# Editing a nanobody against a bacterial carrier domain-containing protein

Target, a carrier domain-containing protein from bacteria: MKHEQLVREFFARNAASSLPEGQDGLDVYYLDAGLIDSFGIVTMISDFESALGITFTAEDMQSYEFQTVGGLIGILDRLAASSAA

Starting nanobody (numbered sequentially along the chain): QVQLVESGGGLVQAGGSLRLSCAASGRTDILYAMGWFRQAPGKEREFVAAIRLKSGSTYYADSVKGRFTISRDNAKNTVYLQMNSLKPEDTAVYYCAAQIMLGDPRSESWYIYWGQGTQVTVSS

Structure prediction before any mutation:
């Protein structure tokens, strides 16, 4: 997971509470658990797209993966790899 | 970035009808669902209706079932709320809202973008 630290740092700066370490943190449903709110989601998308030069697709955002910390990292890894061609 | 603009609100007598419109602009390709919420003075904002933009599946609060119909025009990126048999208790500010993530269409917390609202007043 190339972007785990980037994602954990985002939640460290922006979230209402800290993520658990290890796999327990990766399984968190960050919006449903209240870690960030809907405004935080808009910020999250903008920050990662800008920082990585990527664009989330509708398919990415509407996936089950987009709802968890670990799934989000996986999407970022895939999108960053695709744009680095 | 998505912007939502409501229109069609106004004053109407009980038993009458209004049609609300919500036009989406900007990055509309990412929208999963759109819906309507309302807030009367001194009350919490409540769910009214929602539609999933791909499937066309619709959802209604019990208080409006059979009277209100939500629909979409994908070509115009616009969602409509047809409100029939209006009652004084339907008086509220009506907000358009949109989801981008796969979530509960009835839950306000899943709606990322919000319009500024349009007033609906139903006189007796």
């Amino acid at each position: 997971m190339k972007h785990e630290q980037l994602v954990r740092e985002f939640f460290a700066r922006n979230a209402a509470s800290s993520l658990p370490e290890g796999q327990d943190g990766l399984d968190v449903y960050y919006l449903d658990a209240g870690l960030i709110d809907s405004f935080g989601i808009v910020t999250m998308i903008s920050d990662f797209e800008s920082a990585l030069g990527i664009t989330f697709t509708a398919e990415d955002m509407q996936s089950y993966e987009f709802q968890t910390v670990g799934g989000l990292i996986g999407i970022l890894d895939r999108l960053a790899a695709s744009s680095a061609a | 970035q998505v912007q939502l603009v409501e229109s069609g609100g106004g004053l109407v007598q009980a038993g009458g009808s209004l049609r609300l419109s919500c036009a989406a602009s900007g990055r509309t390709d990412i929208l999963y669902a759109m819906g309507w919420f309302r807030q009367a003075p001194g009350k919490e904002r409540e769910f009214v209706a929602a539609i999933r933009l791909k499937s066309g599946s619709t959802y209604y609060a019990d208080s409006v079932k059979g009277r209100f119909t939500i629909s979409r025009d994908n070509a115009k990126n616009t969602v409509y709320l047809q409100m029939n048999s209006l009652k004084p208790e339907d008086t509220a500010v009506y907000y358009c809202a949109a989801q981008i993530m796969l979530g509960d269409p009835r839950s306000e917390s899943w709606y990322i973008y919000w319009g500024q609202g349009t007033q609906v007043t139903v006189s007796s």

All structures and binding effects here are model predictions, not experimental findings.

## Step 1: I30Y and Y32R

With I30Y and Y32R in CDR1, predicted affinity fell far below that of the starting sequence, the initial working design. Binder Ile30 had rested against target Met61 and hydrogen-bonded through its backbone to target Gln62, which binder Tyr32 also contacted. The variant could not be placed reliably, so either the added bulk or the added charge may have been responsible.

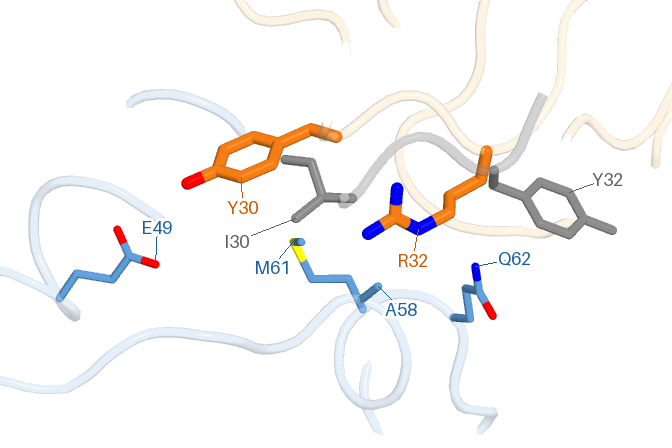
I30Y and Y32R near target Glu49, Ala58, Met61 and Gln62, with old side chains gray, new ones orange and target residues blue. Throughout, dashed lines are the polar contacts of just the one model drawn; the text counts only contacts that most of the models share.

## Step 2: R27D

R27D greatly reduced predicted binding. In CDR1, Arg27 had formed a salt bridge with target Glu49 and a hydrogen bond to the backbone of target Phe56. No dependable pose emerged, but a short, negative aspartate would be expected to lose both interactions and repel the glutamate.

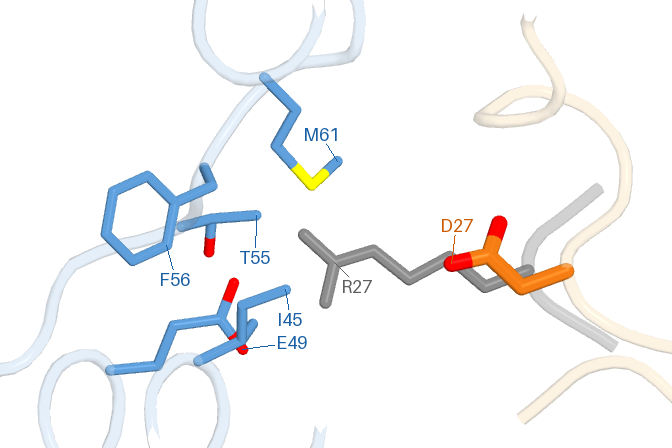
R27D with target Ile45, Glu49, Thr55, Phe56 and Met61.

## Step 3: I30Q and I100L

Pairing I30Q with I100L in CDR3 came out far behind in the prediction. Both binder isoleucines had lain against target Met61, and the variant's binding mode was uncertain. Glutamine adds polarity and leucine shifts the branch point, so either could have spoiled the fit around the methionine.

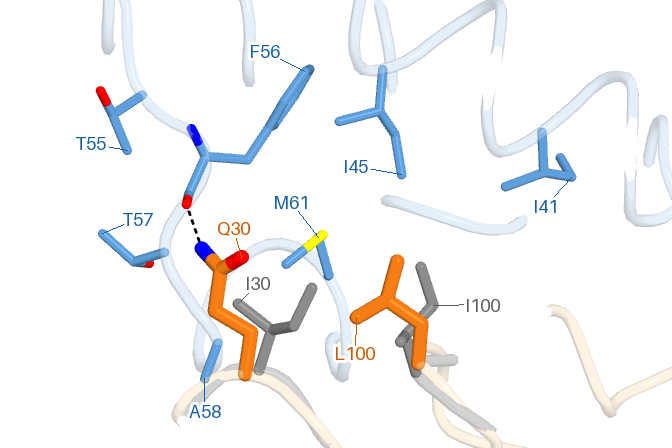
I30Q and I100L with target Ile41, Ile45, Thr55, Phe56, Thr57, Ala58 and Met61.

## Step 4: D29L and I112T

Predicted affinity was much lower with D29L and I112T. Binder Asp29 in CDR1 had only grazed target Ala58, while Ile112 in CDR3 had sat against Ser38 and Ile41 on a target helix. Without a trustworthy pose, this step alone could not assign the loss to either edit.

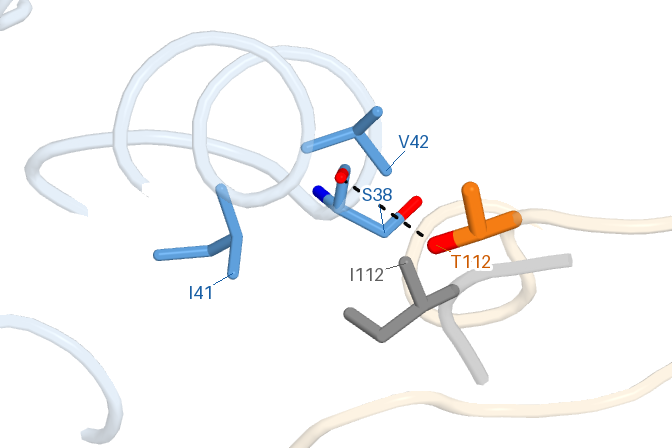
I112T with target Ser38, Ile41 and Val42.

## Step 5: R27P and D29T

The CDR1 edits R27P and D29T decreased predicted affinity sharply, leaving no convincing complex. Proline cannot reproduce the arginine's bonds to target Glu49 and Phe56, and it restricts the backbone. That was a plausible cause, although replacing binder Asp29, at the edge of target Ala58, could also have mattered.

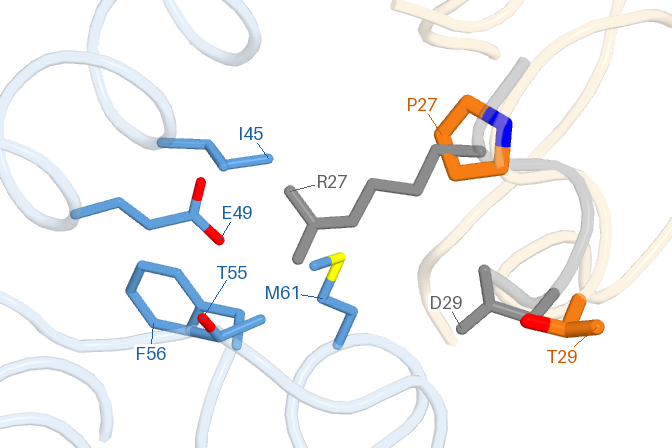
R27P and D29T with target Ile45, Glu49, Thr55, Phe56 and Met61.

## Step 6: I30A and I100K

In the prediction, I30A with I100K scored far below the working design, and its placement was unresolved. Both isoleucines that had covered target Met61 were gone, one shortened and the other made charged. As in step 3, the pair may have disrupted a hydrophobic patch, but their separate effects were unknown.

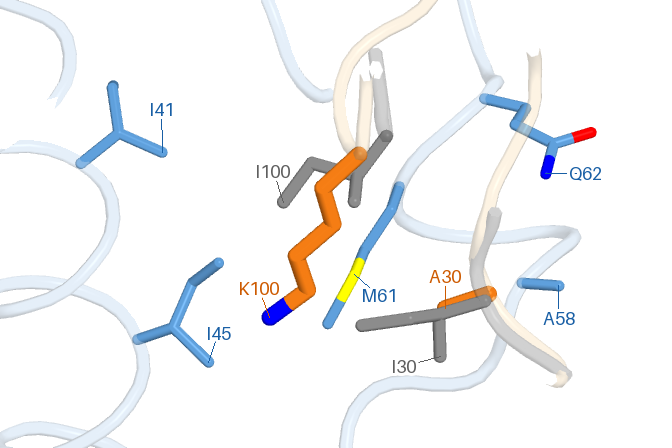
I100K and I30A laid onto the earlier design's pose, with target Ile41, Ile45, Ala58, Met61 and Gln62.

## Step 7: Y111E

Y111E in CDR3 lowered predicted affinity by a wide margin. Tyr111 had made only a marginal contact with target Ser38, too little to explain the loss, and the variant had no reliable pose. A negative charge may have been unwelcome near this acidic target, or the loop may have changed shape.

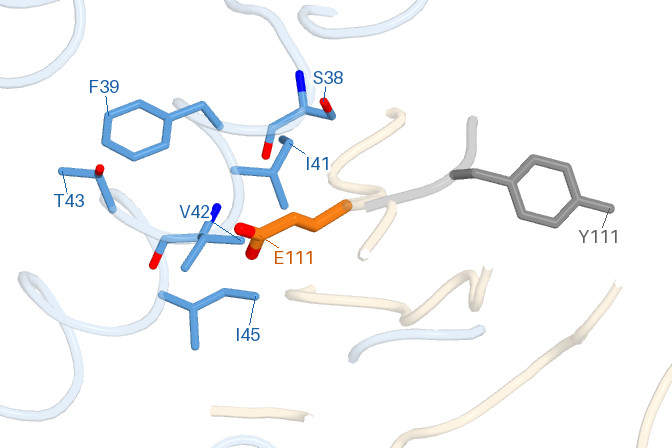
Y111E laid onto the earlier design's pose, with target Ser38, Phe39, Ile41, Val42, Thr43 and Ile45.

## Step 8: Y113R

Predicted binding was heavily reduced by Y113R. This CDR3 tyrosine had leaned on target Val42, and the arginine variant could not be positioned with confidence. A flexible, charged side chain was probably a poor substitute for a flat ring over a nonpolar valine.

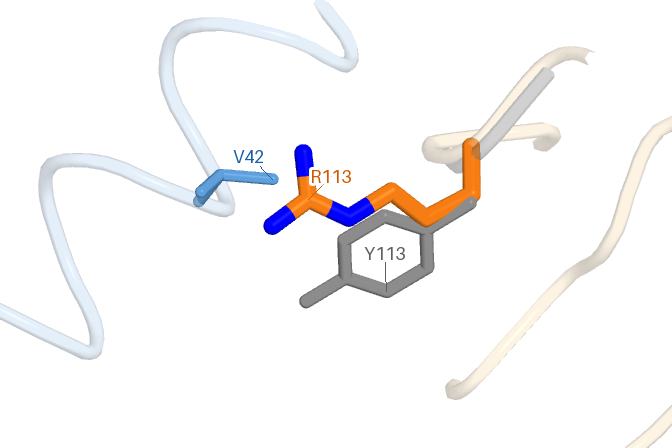
Y113R with target Val42.

## Step 9: R27K and L102Y

Together, R27K and L102Y left predicted affinity far lower, with no well-defined complex. Lysine keeps the positive charge but lacks the guanidinium group that suited arginine to engaging both target Glu49 and Phe56. In CDR3, Leu102 had contacted target Tyr64 and made a backbone hydrogen bond to target Gln67, an arrangement a larger ring might disturb. Neither edit could be singled out.

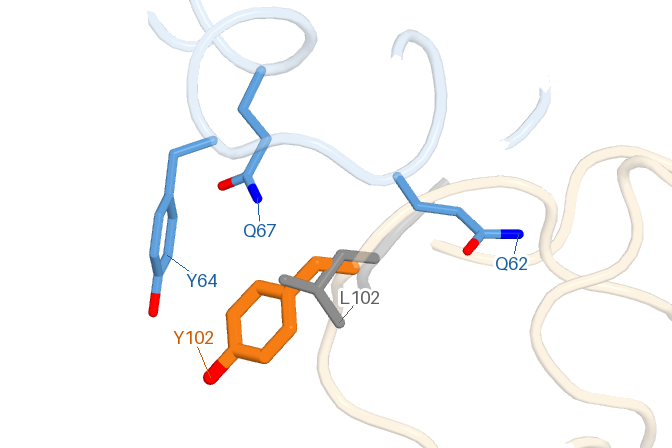
L102Y with target Gln62, Tyr64 and Gln67.

## Step 10: I112T

I112T alone left predicted binding essentially unchanged and was not kept. Isoleucine's packing with target Ser38 and Ile41 gave way to faint threonine contacts with Ser38 and Val42, suggesting that hydrophobic bulk was dispensable here. The loss in step 4 therefore probably came from D29L or from the combination.

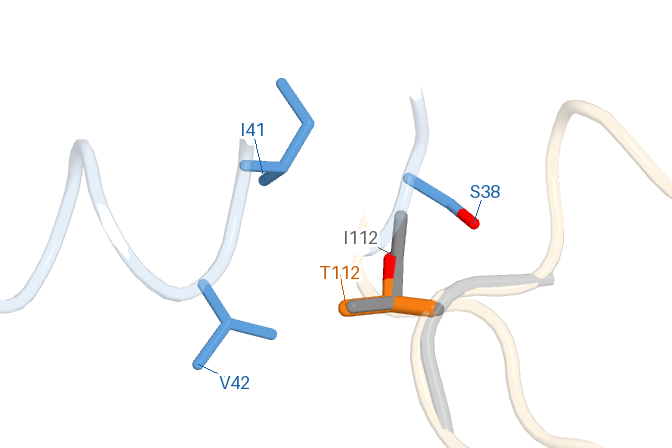
I112T with target Ser38, Ile41 and Val42.

## Step 11: I100P

With I100P, predicted affinity dropped steeply. Binder Ile100 had pressed against target Met61, and the variant gave no credible binding mode. Proline's shorter reach and constrained backbone may have altered how this part of CDR3 met the target.

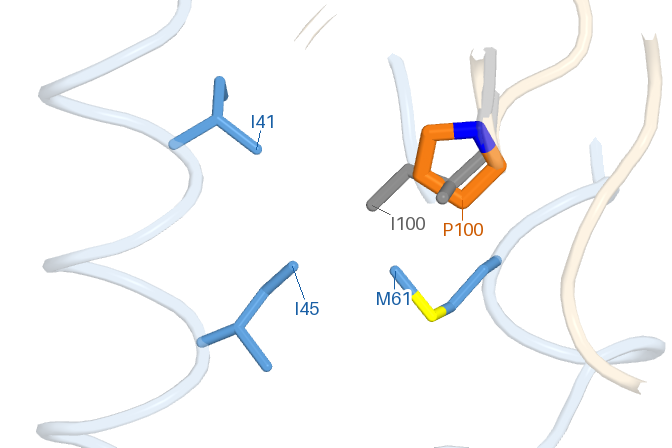
I100P with target Ile41, Ile45 and Met61.

## Step 12: Y32S and I100P

Combining Y32S with I100P also came out behind the working design in the prediction, though less severely than I100P alone. Binder Ser32 still contacted target Gln62, and Pro100 still reached target Met61. Elsewhere, binder Ile30 lost its backbone hydrogen bond to Gln62, and binder Met101 lost contact with target Ile41 and Gln67. A new contact between binder Ile112 and target Val42 apparently did not compensate. The smaller serine may have helped accommodate the proline, at a cost to neighboring contacts.

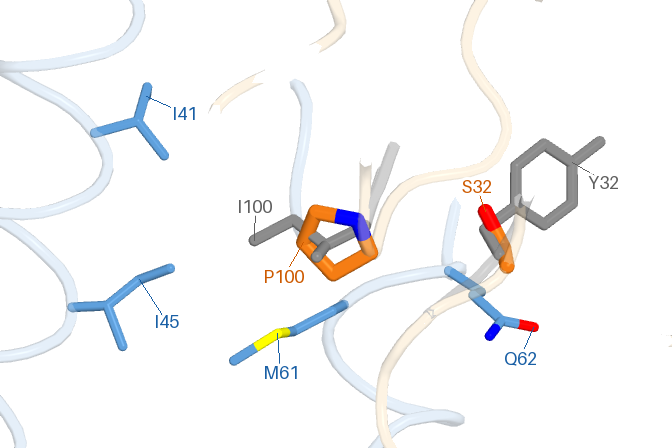
I100P and Y32S with target Ile41, Ile45, Met61 and Gln62.

## Step 13: Y32H

Y32H made no appreciable difference to predicted affinity. Histidine lay against target Gln62 as tyrosine had, so a smaller aromatic ring seemed sufficient for that contact. The starting sequence remained the working design.

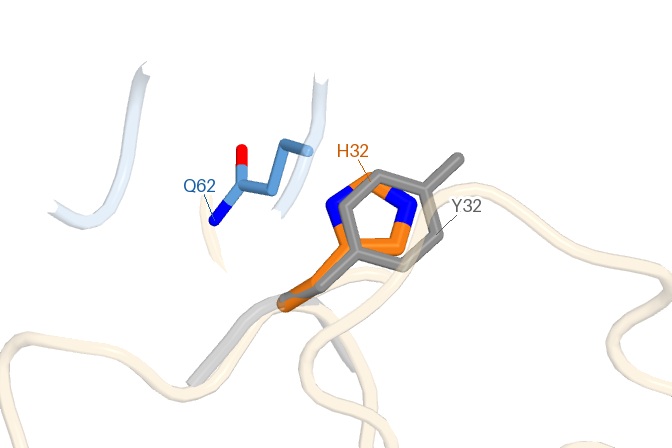
Y32H with target Gln62.

## Step 14: L31E

Predicted affinity decreased with L31E in CDR1. Old and new side chains alike only brushed target Gln62, but the salt bridge from binder Arg27 to target Glu49 disappeared, while binder Ile112 gained contact with target Val42. The added negative charge may have shifted the loop or competed for the arginine, so the cost was probably indirect.

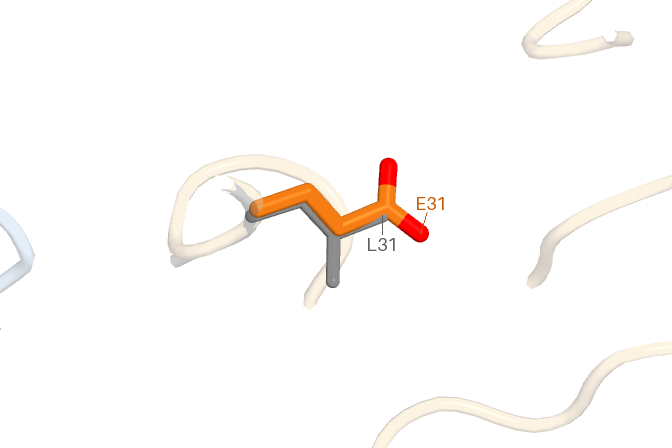
L31E, with no target residue close enough to be drawn.

## Step 15: I112N

I112N improved predicted binding and became the working design. In place of isoleucine's packing with target Ser38 and Ile41, asparagine hydrogen-bonded to the Ser38 backbone. Binder Tyr111 also gained a hydrogen bond from its own backbone to that serine. Since threonine had brought no gain, the benefit probably reflected the amide's reach and geometry more than polarity alone.

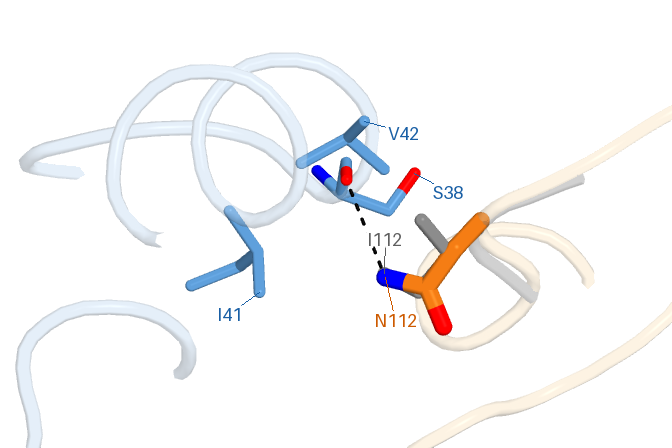
I112N with target Ser38, Ile41 and Val42.

## Step 16: Y32A and I100F

Adding Y32A and I100F put predicted affinity far below that of the new working design, and no pose could be trusted. Binder Ile100 had been lightly touching target Ile41, Ile45, Met61 and Gln62, a space that phenylalanine may have overfilled. Alanine also removed the binder ring that had met Gln62, so the cause remained ambiguous.

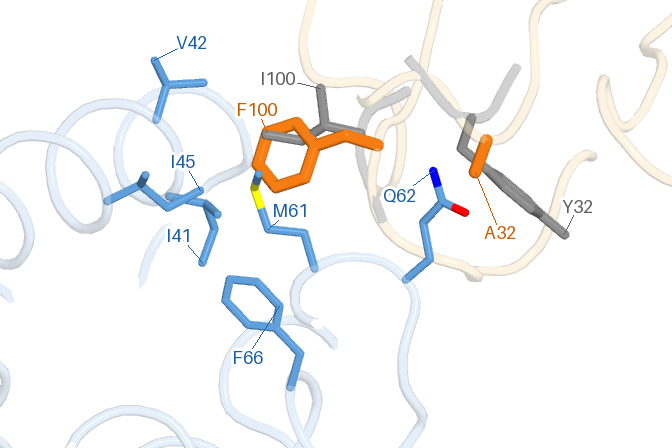
I100F and Y32A with target Ile41, Val42, Ile45, Met61, Gln62 and Phe66.

## Step 17: L31Y

L31Y caused a large decrease in predicted affinity and left the binding mode in doubt. Binder Leu31 had only skimmed target Gln62, so its contacts did not explain the result. With glutamate also unfavorable here, the leucine may have helped maintain the shape of CDR1.

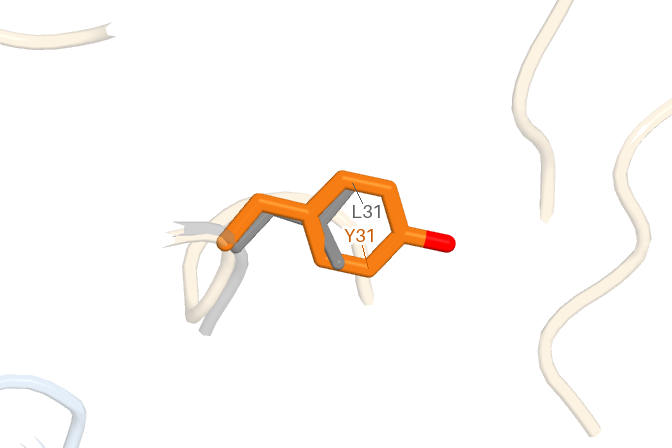
L31Y laid onto the earlier design's pose, with no target residue close enough to be drawn.

## Step 18: S109K

S109K in CDR3 increased predicted affinity greatly and joined I112N in the working design. Serine had been just within reach of target Leu31 and Ser38. Lysine formed a salt bridge with target Asp32 and a hydrogen bond to that residue's backbone. Its length and positive charge probably turned a nearly idle position into an anchor.

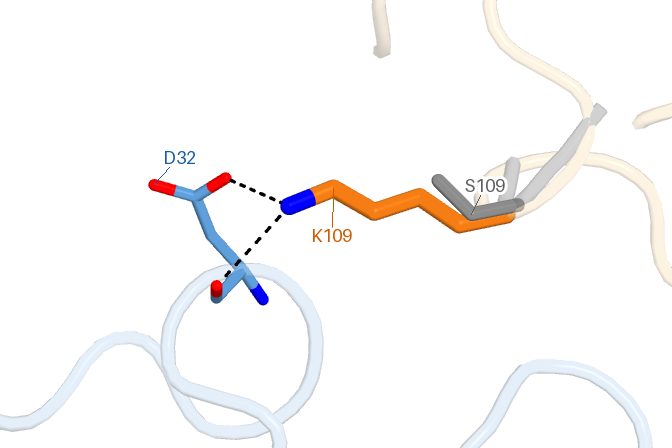
S109K with target Asp32.

## Step 19: W110Y and Y111A

With W110Y and Y111A, predicted affinity was higher than the working design's, and both edits were kept. Binder Trp110 had lain against target Leu31 and Asp32; tyrosine preserved the Leu31 contact and hydrogen-bonded to Asp32. Binder Ala111 retained the backbone hydrogen bond to target Ser38, so a missing ring alone seemed unlikely to explain step 7.

Elsewhere, binder Ile100 gained packing with target Ile45, as did binder Asn112 with target Val42. Binder Leu102 lost its backbone hydrogen bond to target Gln67, and binder Lys109 lost its bond to the Asp32 backbone but kept the salt bridge. The smaller side chains may have let CDR3 settle differently, though neither edit was tested alone.

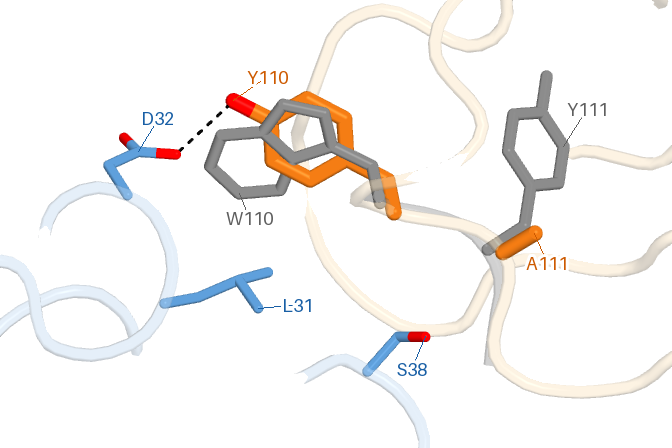
W110Y and Y111A with target Leu31, Asp32 and Ser38.

## The final design

The best design overall carried S109K, W110Y, Y111A and I112N. Its predicted affinity was far higher than the starting nanobody's, and its interface was modelled with confidence.

Final sequence: QVQLVESGGGLVQAGGSLRLSCAASGRTDILYAMGWFRQAPGKEREFVAAIRLKSGSTYYADSVKGRFTISRDNAKNTVYLQMNSLKPEDTAVYYCAAQIMLGDPRSEKYANYWGQGTQVTVSS

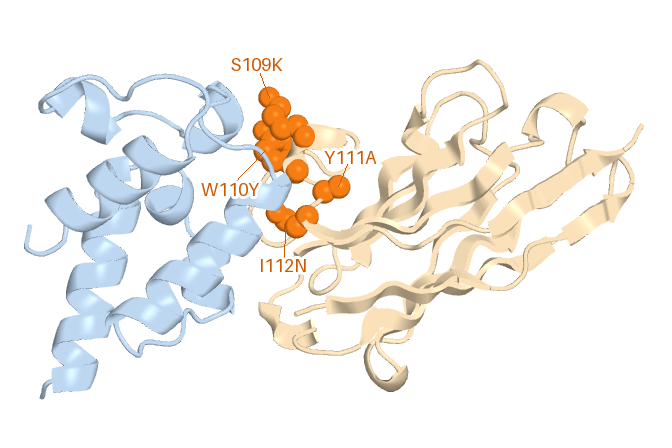
The whole final complex, with the target pale blue, the binder pale orange and side chains that differ from the start as orange spheres.

## What this target wants from a binder

The predictions favored a hydrophobic center with well-placed polar anchors around it. In that center, binder Ile30 and Ile100 covered target Met61, with Ile100 also reaching Ile45. Binder Met101, which was never edited, contacted target Leu31, Ile41, Phe66 and Gln67. Binder Leu102 met target Gln62 and Tyr64, and Tyr113 covered target Val42. At binder position 32, tyrosine and histidine served about equally against Gln62.

Two acidic target residues favored positive partners: binder Arg27 for Glu49 and Lys109 for Asp32, the latter supported by Tyr110. Target Ser38 favored hydrogen bonds, from an asparagine at binder position 112 and from the backbone at 111, where alanine sufficed in the final design.

The predictions argued against acidic side chains at binder positions 27, 31 and 111, tyrosine at 31, proline at 100 and arginine at 113. Positive charge helped where it met a carboxylate, but was no general remedy. Every variant replacing binder Asp29, Ile30 or Leu102 also fell behind, though always with a second edit present. Sparse contact did not make a position safe to change, as binder Leu31 showed.